Mutations in a nanobody designed against UPF0102 protein IMX26_04415

The target is the bacterial UPF0102 protein IMX26_04415.

Target sequence: MSYNIVLGARGEKLACKYLKHKGYKIIETNFRCKLGEIDIIAEHRDTLVFVEVKTRTGDKYGLPQEAITNHKKLKIKRTAQFYMASKHIDMQLFLFRFDCIALVLKKGSNRPEYFRHIKNIYL

Starting nanobody, numbered sequentially along the chain: QVQLQESGGGLVQAGGSLRLSCAASGSIFGIRSSGWYRQAPGKEREFVATIYQFGSTEYADSVKGRFTISRDNAKNTVYLQMNSLKPEDTAVYYCAVTIPTRGSPRSSYRYWGQGTQVTVSS

Folding the sequences together gives this model.
């Protein structure tokens, strides 16, 4: 298992723990289809929340909350639409949003140096 | 047109249990949340519990650990299991459902049942 895969998995585990403490119900993690992938799918009260987790090491300048490109935004949107259609979720009746969780980890540590939850990244 | 029918209320001794049911019928095209509220004489209606579309729940602090909300989607019915009842739980319990406005999901309307009396004697 490559270092980047292990780093990403650690970041996602911390993000899920954070979301649970904030009252989110984790519905699914690492959803994948031909159109792309979504790191975390959760419910917060009346809203379905699609979460992108960005994890970096702490030895570089440049925080992980860098703007998501228009190409990546479109890919995430298409993947979420496919997920909702496959679960028979009517987008005209359900509230949904896209969030980003950005964090920075040191090697060998599970305590993040940075942790930010950025809500509604496409609106 | 949505109609809500509560049942399961009654008189119970302190420490006892009751299970409330609320069946929804009518023109239901989506339910965003289902919940329970209560109103004691001379008090404002207060939140008790809610369950959302994917099963997450919320409870008032005064009932956490004693009350459990659940639902049966096939029957359009929401339940409130009330354990370890106290005299201060005495109230009329109201079922409520929140239904989104079609095409405008940020807008919704709340429908209420007529209520069921719960009386907890000491």
């Amino acid at each position: 298992m490559s270092y980047n895969i292990v780093l990403g998995a650690r970041g996602e585990k911390l993000a899920c723990k954070y979301l649970k403490h904030k009252g989110y119900k984790i519905i699914e993690t690492n959803f994948r289809c031909k159109l792309g992938e979504i790191d975390i799918i959760a419910e917060h009260r009346d809203t379905l929340v699609f979460v992108e987790v960005k994890t970096r090491t702490g030895d570089k300048y440049g925080l992980p909350q860098e703007a998501i490109t228009n190409h990546k935004k479109l890919k995430i949107k298409r993947t979420a639409q496919f997920y909702m259609a496959s679960k028979h979720i009517d987008m005209q009746l359900f509230l949904f949003r896209f969030d980003c969780i950005a964090l920075v980890l040191k090697k060998g540590s599970n305590r993040p140096e940075y942790f930010r939850h950025i809500k509604n990244i496409y609106l | 047109q949505v109609q809500l029918q509560e049942s399961g209320g009654g008189l119970v001794q302190a420490g006892g249990s009751l299970r409330l049911s609320c069946a929804a019928s009518g023109s239901i095209f989506g339910i965003r949340s289902s919940g329970w509220y209560r109103q004691a004489p001379g008090k404002e209606r207060e939140f008790v519990a809610t369950i959302y579309q994917f099963g997450s729940t919320e409870y008032a602090d005064s009932v956490k650990g004693r009350f459990t909300i659940s639902r049966d989607n096939a029957k359009n019915t929401v339940y409130l299991q009330m354990n370890s009842l106290k005299p201060e739980d005495t109230a009329v319990y109201y079922c409520a459902v929140t239904i989104p406005t079609r095409g405008s999901p940020r807008s919704s309307y709340r429908y209420w049942g007529q209520g069921t009396q719960v009386t907890v004697s000491s």

All structures and effects described here are model predictions, and none has been tested by experiment.

1. Introduced into the starting design, F29Y/P100A produces a predicted gain in binding. In CDR1, F29 only grazes target L93, and Y29 makes no stable contact. In CDR3, A100 rests against L93 just as the proline does. Elsewhere, target F94 gains contact with binder R32 and loses it with binder F54. These small shifts do not explain the gain. Both mutations are carried forward.

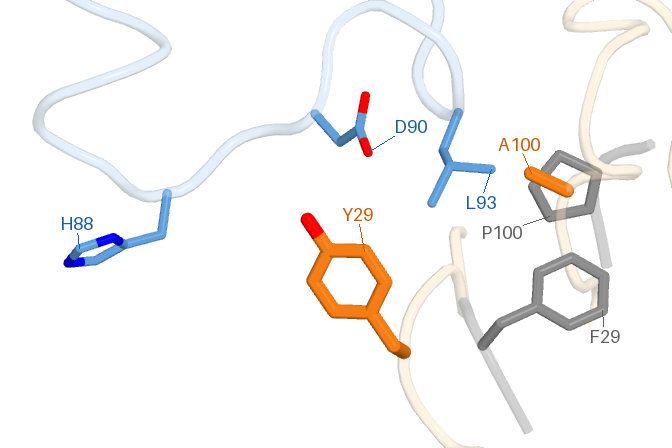
P100A and F29Y with target H88, D90 and L93, showing old side chains in gray, new ones in orange and target residues in blue. Here and below, any dashes link polar atoms that lie close in one sampled model; the text follows the consensus of the predictions, so the two can differ.

2. The next candidate is Q53R/R106P, which is predicted to help binding. In CDR2, R53 keeps the glutamine's backbone hydrogen bond to target E43 and its packing on target F94. In CDR3, R106 hardly reaches target L95, whereas P106 lies against target Q92, L93 and L95, a largely nonpolar surface that plausibly suits a compact ring. Binder Y29 now also packs on F94 and hydrogen-bonds to the target backbone at H88 and D90. Neither mutation can be credited alone, and this candidate becomes the running best.

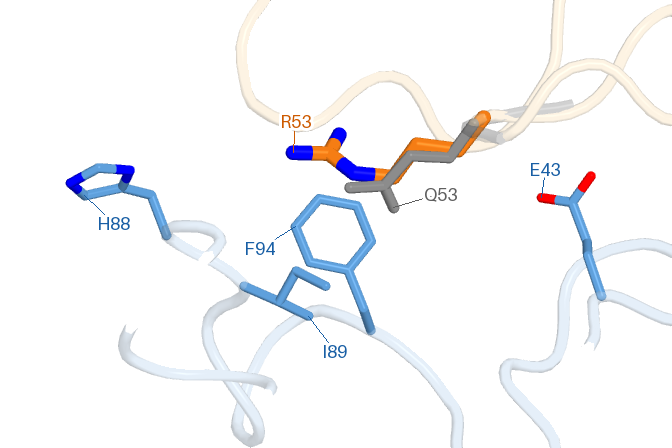
Q53R with target E43, H88, I89 and F94.

3. Following Y29T/G103K, the target is expected to be bound less well than by the running best. T29 loses the tyrosine's hydrogen bonds and its packing on target D90 and L93, and only brushes F94, probably because it is too short. In CDR3, G103 forms a backbone-to-backbone hydrogen bond with target Q92, while K103 has no lasting contact. Binder R102 and P106 also stop packing on Q92, and binder R32 loses its salt bridge to target D46. The pair is dropped.

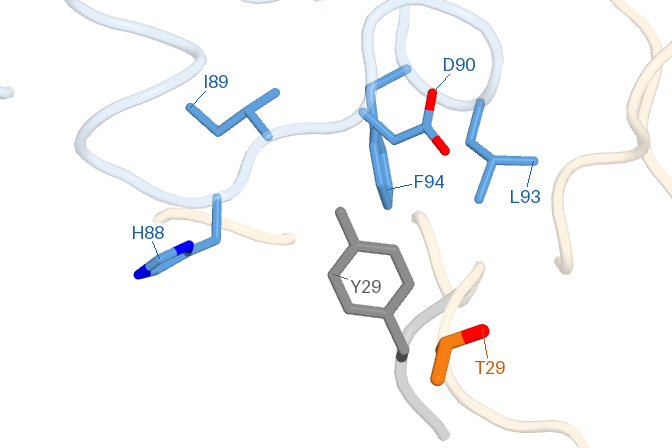
Y29T with target H88, I89, D90, L93 and F94.

4. Introduced into this binder, Y52G/S56G is a large predicted setback. In CDR2, the Y52 ring lies against target R45 and D46, and glycine leaves almost no contact. G56 retains a backbone hydrogen bond to target E43, but lacks the serine's side-chain bond and its packing on target K25 and E43. Binder Y29 also loses its hold on target H88 and D90. Added packing between binder E58 and R45 does not compensate, and neither mutation is kept.

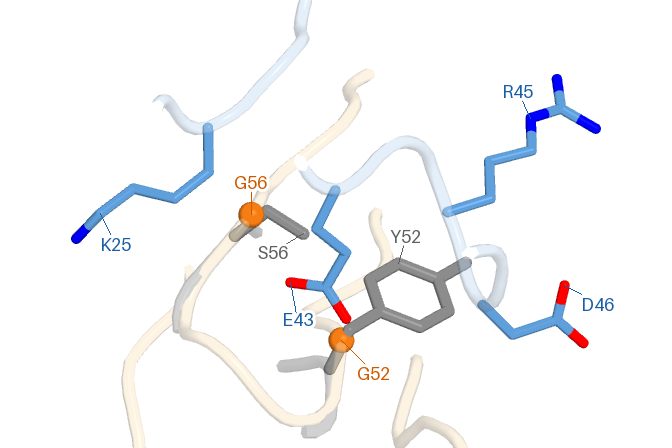
S56G and Y52G with target K25, E43, R45 and D46.

5. Consider R53F/F54L, which tends to worsen binding in the model. F53 keeps contact with target F94 and adds I89, but loses the backbone hydrogen bond to target E43. In CDR2, F54 sits against target I27, E43, L48 and I89. L54 preserves its backbone bonds to target K25 and E43 but no longer reaches I89, so it may fill this mostly hydrophobic site less fully. Binder Y29 again lets go of target H88 and D90. The running best stands.

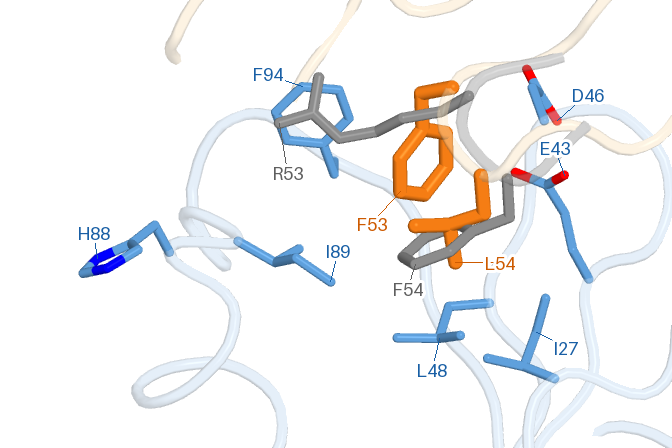
F54L and R53F with target I27, E43, L48, I89 and F94.

6. Introduced into the running best, R32W/Y52P produces a large loss in predicted binding. The model cannot place this candidate reliably, so only the original contacts are informative. In CDR1, R32 forms a salt bridge with target D46, hydrogen-bonds to the target backbone at L93 and packs on F94 and L95. Tryptophan cannot supply that charge, while proline removes the Y52 ring and may distort CDR2. Both are discarded.

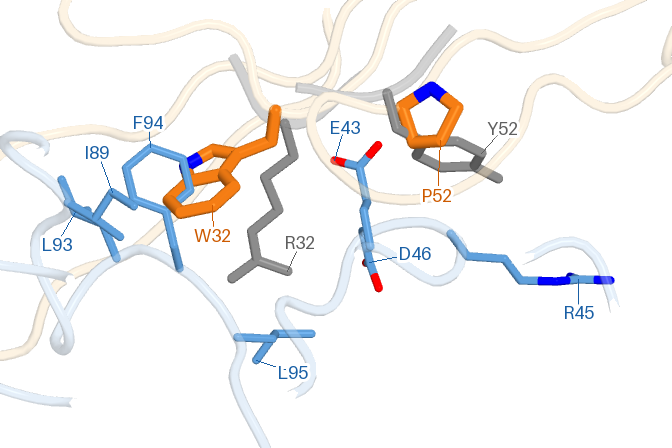
R32W and Y52P laid onto the earlier design's pose, with target R45, D46, L93, F94 and L95.

7. Next comes R53K/A100Y, which is predicted to hurt binding severely. K53 reproduces the arginine's contacts with target E43 and F94. Y100 still packs on target L93 and adds a hydrogen bond to D46, but binder Y29 loses its contacts with target H88 and D90. A bulky ring in place of alanine may shift the neighbouring loops, although the contacts alone do not account for so large a loss. The pair is not retained.

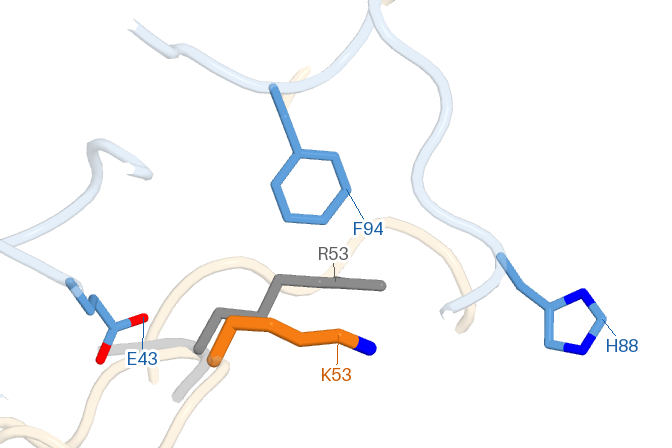
R53K with target E43, H88 and F94.

8. Following G55R/S56E, the target is expected to be bound far worse than by the running best. No reliable binding mode emerges. In the running best, the CDR2 backbone at G55 and both the backbone and hydroxyl of S56 hydrogen-bond to target E43. Glutamate at 56 would bring like charges together, and arginine may not fit the turn that glycine allows. The running best is unchanged.

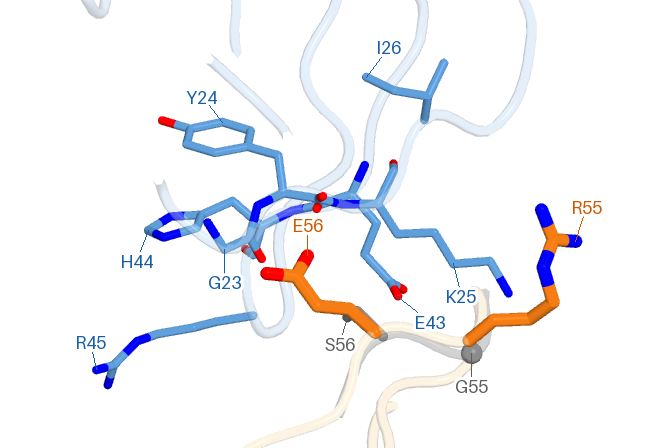
S56E and G55R laid onto the earlier design's pose, with target K25, E43, H44 and R45.

9. Introduced into this binder, Y52F/A100P is a predicted setback. F52 packs on target R45 and D46 as tyrosine does, and binder E58 gains packing on R45. P100, the starting residue, touches target F94 as well as L93. The visible cost lies elsewhere, as binder Y29 parts from target H88 and D90. Whether the missing hydroxyl or the stiffer CDR3 is responsible is unresolved, and neither mutation is carried forward.

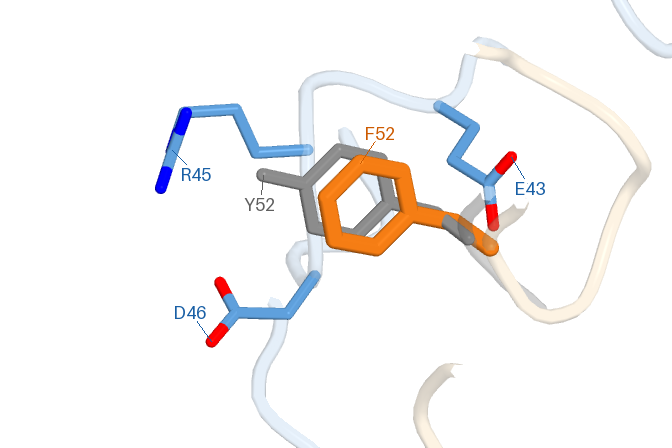
Y52F with target E43, R45 and D46.

10. Consider Y52H/S56R, which greatly worsens modelled binding. Its position on the target is too uncertain for contacts to be assigned. Histidine offers a smaller, more polar ring to target R45 and D46. Arginine could in principle pair with target E43, but it is much longer than serine and would lie near the positive target K25, so crowding or repulsion is plausible. The candidate is set aside.

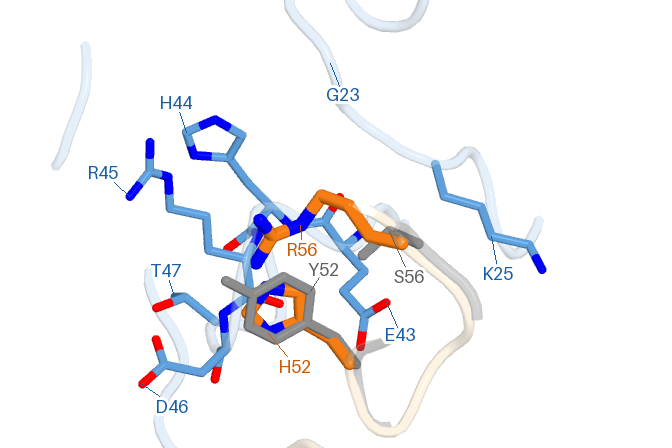
S56R and Y52H laid onto the earlier design's pose, with target K25, E43, R45 and D46.

11. Introduced into the running best, R53K/S56G produces essentially no net change in predicted binding. K53 and G56 keep their backbone hydrogen bonds to target E43, and K53 still packs on target F94. The serine's side-chain contacts and the bond from binder G55 to E43 disappear, while binder Y52 gains packing on E43. Unless the mutations offset each other, both are tolerated, which points to Y52G in candidate 4 and A100Y in candidate 7 as the likelier causes of those losses. The running best stays.

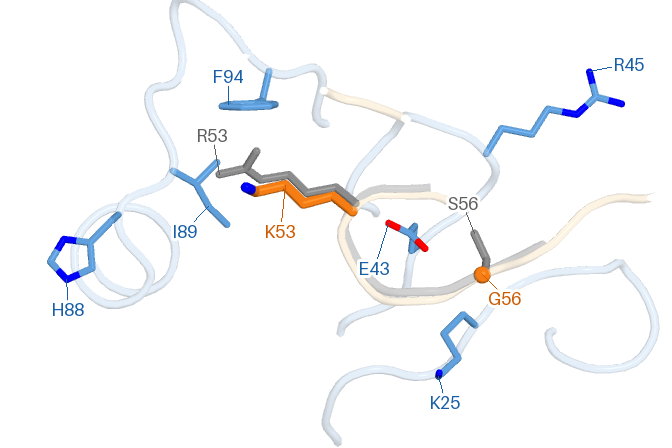
R53K and S56G with target K25, E43, R45 and F94.

12. The next pair is R32T/F54I, and it is predicted to hurt binding badly. T32 hydrogen-bonds to target D46, but gives up the salt bridge and the arginine's reach to target L93, F94 and L95. I54 packs on target E43 and F94, losing the phenylalanine's contacts with I27, L48 and I89 and its backbone bonds to K25 and E43. Branching close to the backbone may fit this site poorly, though both positions lose too much to single one out. Neither mutation is kept.

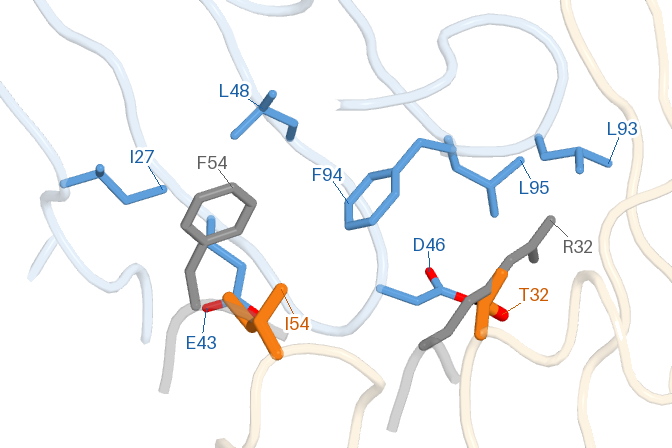
F54I and R32T with target I27, E43, D46, L48, L93, F94 and L95.

13. Following Y29R/F54H, the target is expected to be bound much more weakly than by the running best. The model finds no dependable arrangement of the complex. Arginine replaces the ring that lies on target D90, L93 and F94, and histidine brings polarity to the site beside target I27, L48 and I89. Loss of hydrophobic packing at either place could explain the result. The pair is dropped.

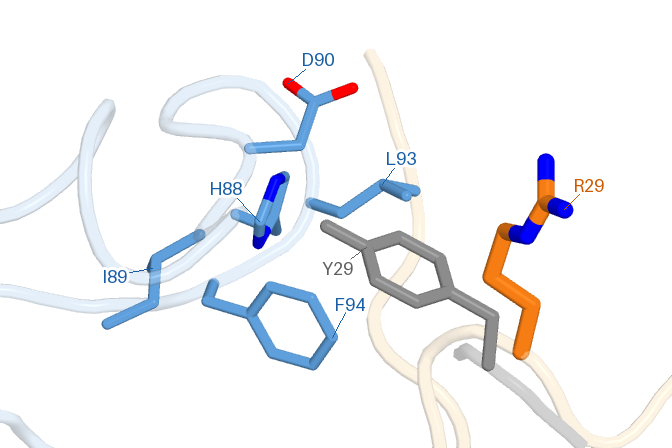
Y29R laid onto the earlier design's pose, with target H88, D90, L93 and F94.

14. Introduced into this binder, Y52D/R102L is a major setback for predicted binding. The candidate has no well-defined pose. In the running best, R102 of CDR3 forms a salt bridge with target D90, hydrogen-bonds to Q92 and packs on Q92 and L93. Leucine cannot make those polar interactions. Aspartate at 52 removes the ring and would put a negative charge near target E43 and D46. Either could be responsible, and both are discarded.

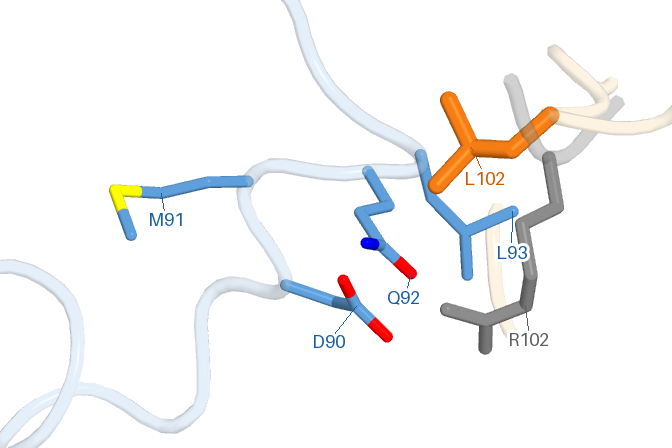
R102L laid onto the earlier design's pose, with target D90, M91, Q92 and L93.

15. Consider Y29M/F54E, which sharply worsens binding in the model. The placement of the nanobody is again uncertain. Methionine lacks the hydroxyl with which tyrosine can bond to the target backbone at H88 and D90. Glutamate at 54 would sit among hydrophobic target residues and beside the acidic E43, probably an unfavourable setting on both counts. The running best is retained.

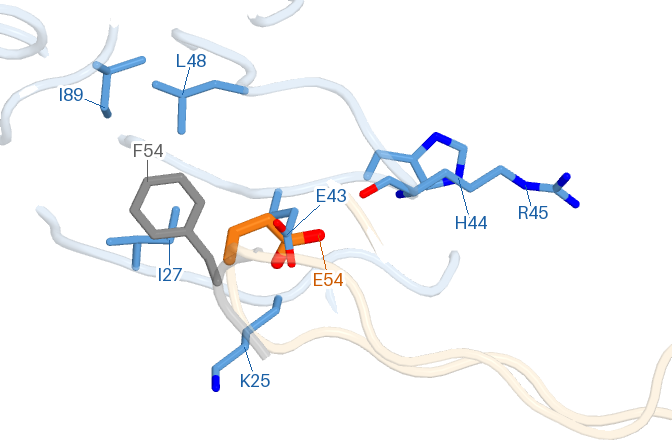
F54E laid onto the earlier design's pose, with target K25, I27, E43, L48 and I89.

16. Introduced into the running best, I31L/F54L produces a predicted loss in binding. In CDR1, residue 31 makes only glancing contact with target F94, before and after. L54 keeps the backbone bonds to target K25 and E43 but misses L48 and I89, and binder Y29 loses target H88 and D90. Together with candidate 5, this suggests that leucine is an incomplete substitute for phenylalanine, although F54L is never tried alone. The pair is not carried forward.

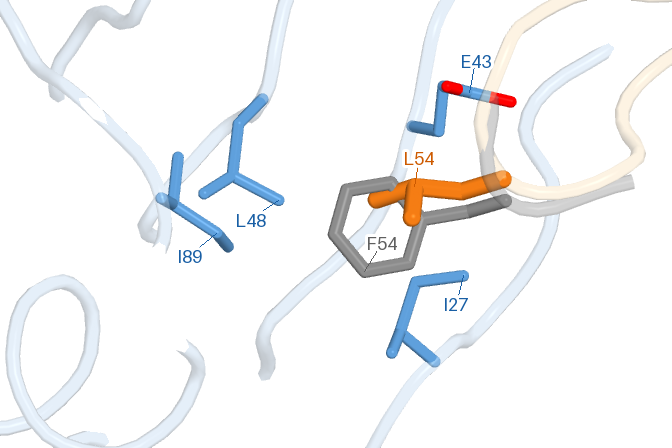
F54L with target I27, E43, L48 and I89.

The best design overall is candidate 2, which carries F29Y/Q53R/P100A/R106P. Its interface is modelled with confidence, and it is predicted to bind far better than the starting design.

Final sequence: QVQLQESGGGLVQAGGSLRLSCAASGSIYGIRSSGWYRQAPGKEREFVATIYRFGSTEYADSVKGRFTISRDNAKNTVYLQMNSLKPEDTAVYYCAVTIATRGSPPSSYRYWGQGTQVTVSS

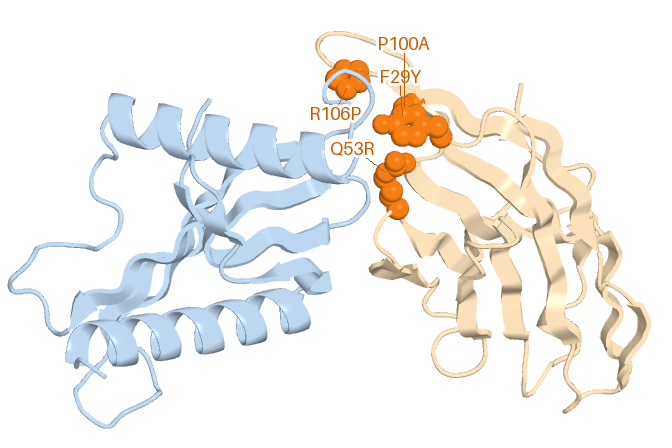
The whole final complex, with the target in pale blue, the binder in pale orange and the side chains that differ from the start as orange spheres.

The predictions favor a binder that covers two neighbouring parts of this target, though individual preferences are inferred from paired mutations. Around target E43, they favor a CDR2 whose backbone at 53 to 56 supplies hydrogen bonds, with phenylalanine at 54 against target I27, L48 and I89, and tyrosine at 52 over target R45 and D46. Binder E58 pairs with R45. Position 53 appears to accept arginine or lysine, and 56 a small serine or glycine.

Along the target loop from H88 to L95, they favor tyrosine at binder position 29, whose bonds to the target backbone are lost in many weaker candidates. Arginines at 32 and 102 pair with target D46 and D90 respectively, while compact A100, G103 and P106 lie close to the loop. The predictions disfavor smaller or polar replacements for the rings at 29, 52 and 54, removal of the arginine at 32 or 102, and bulky or charged side chains at 55, 56, 100 and 103.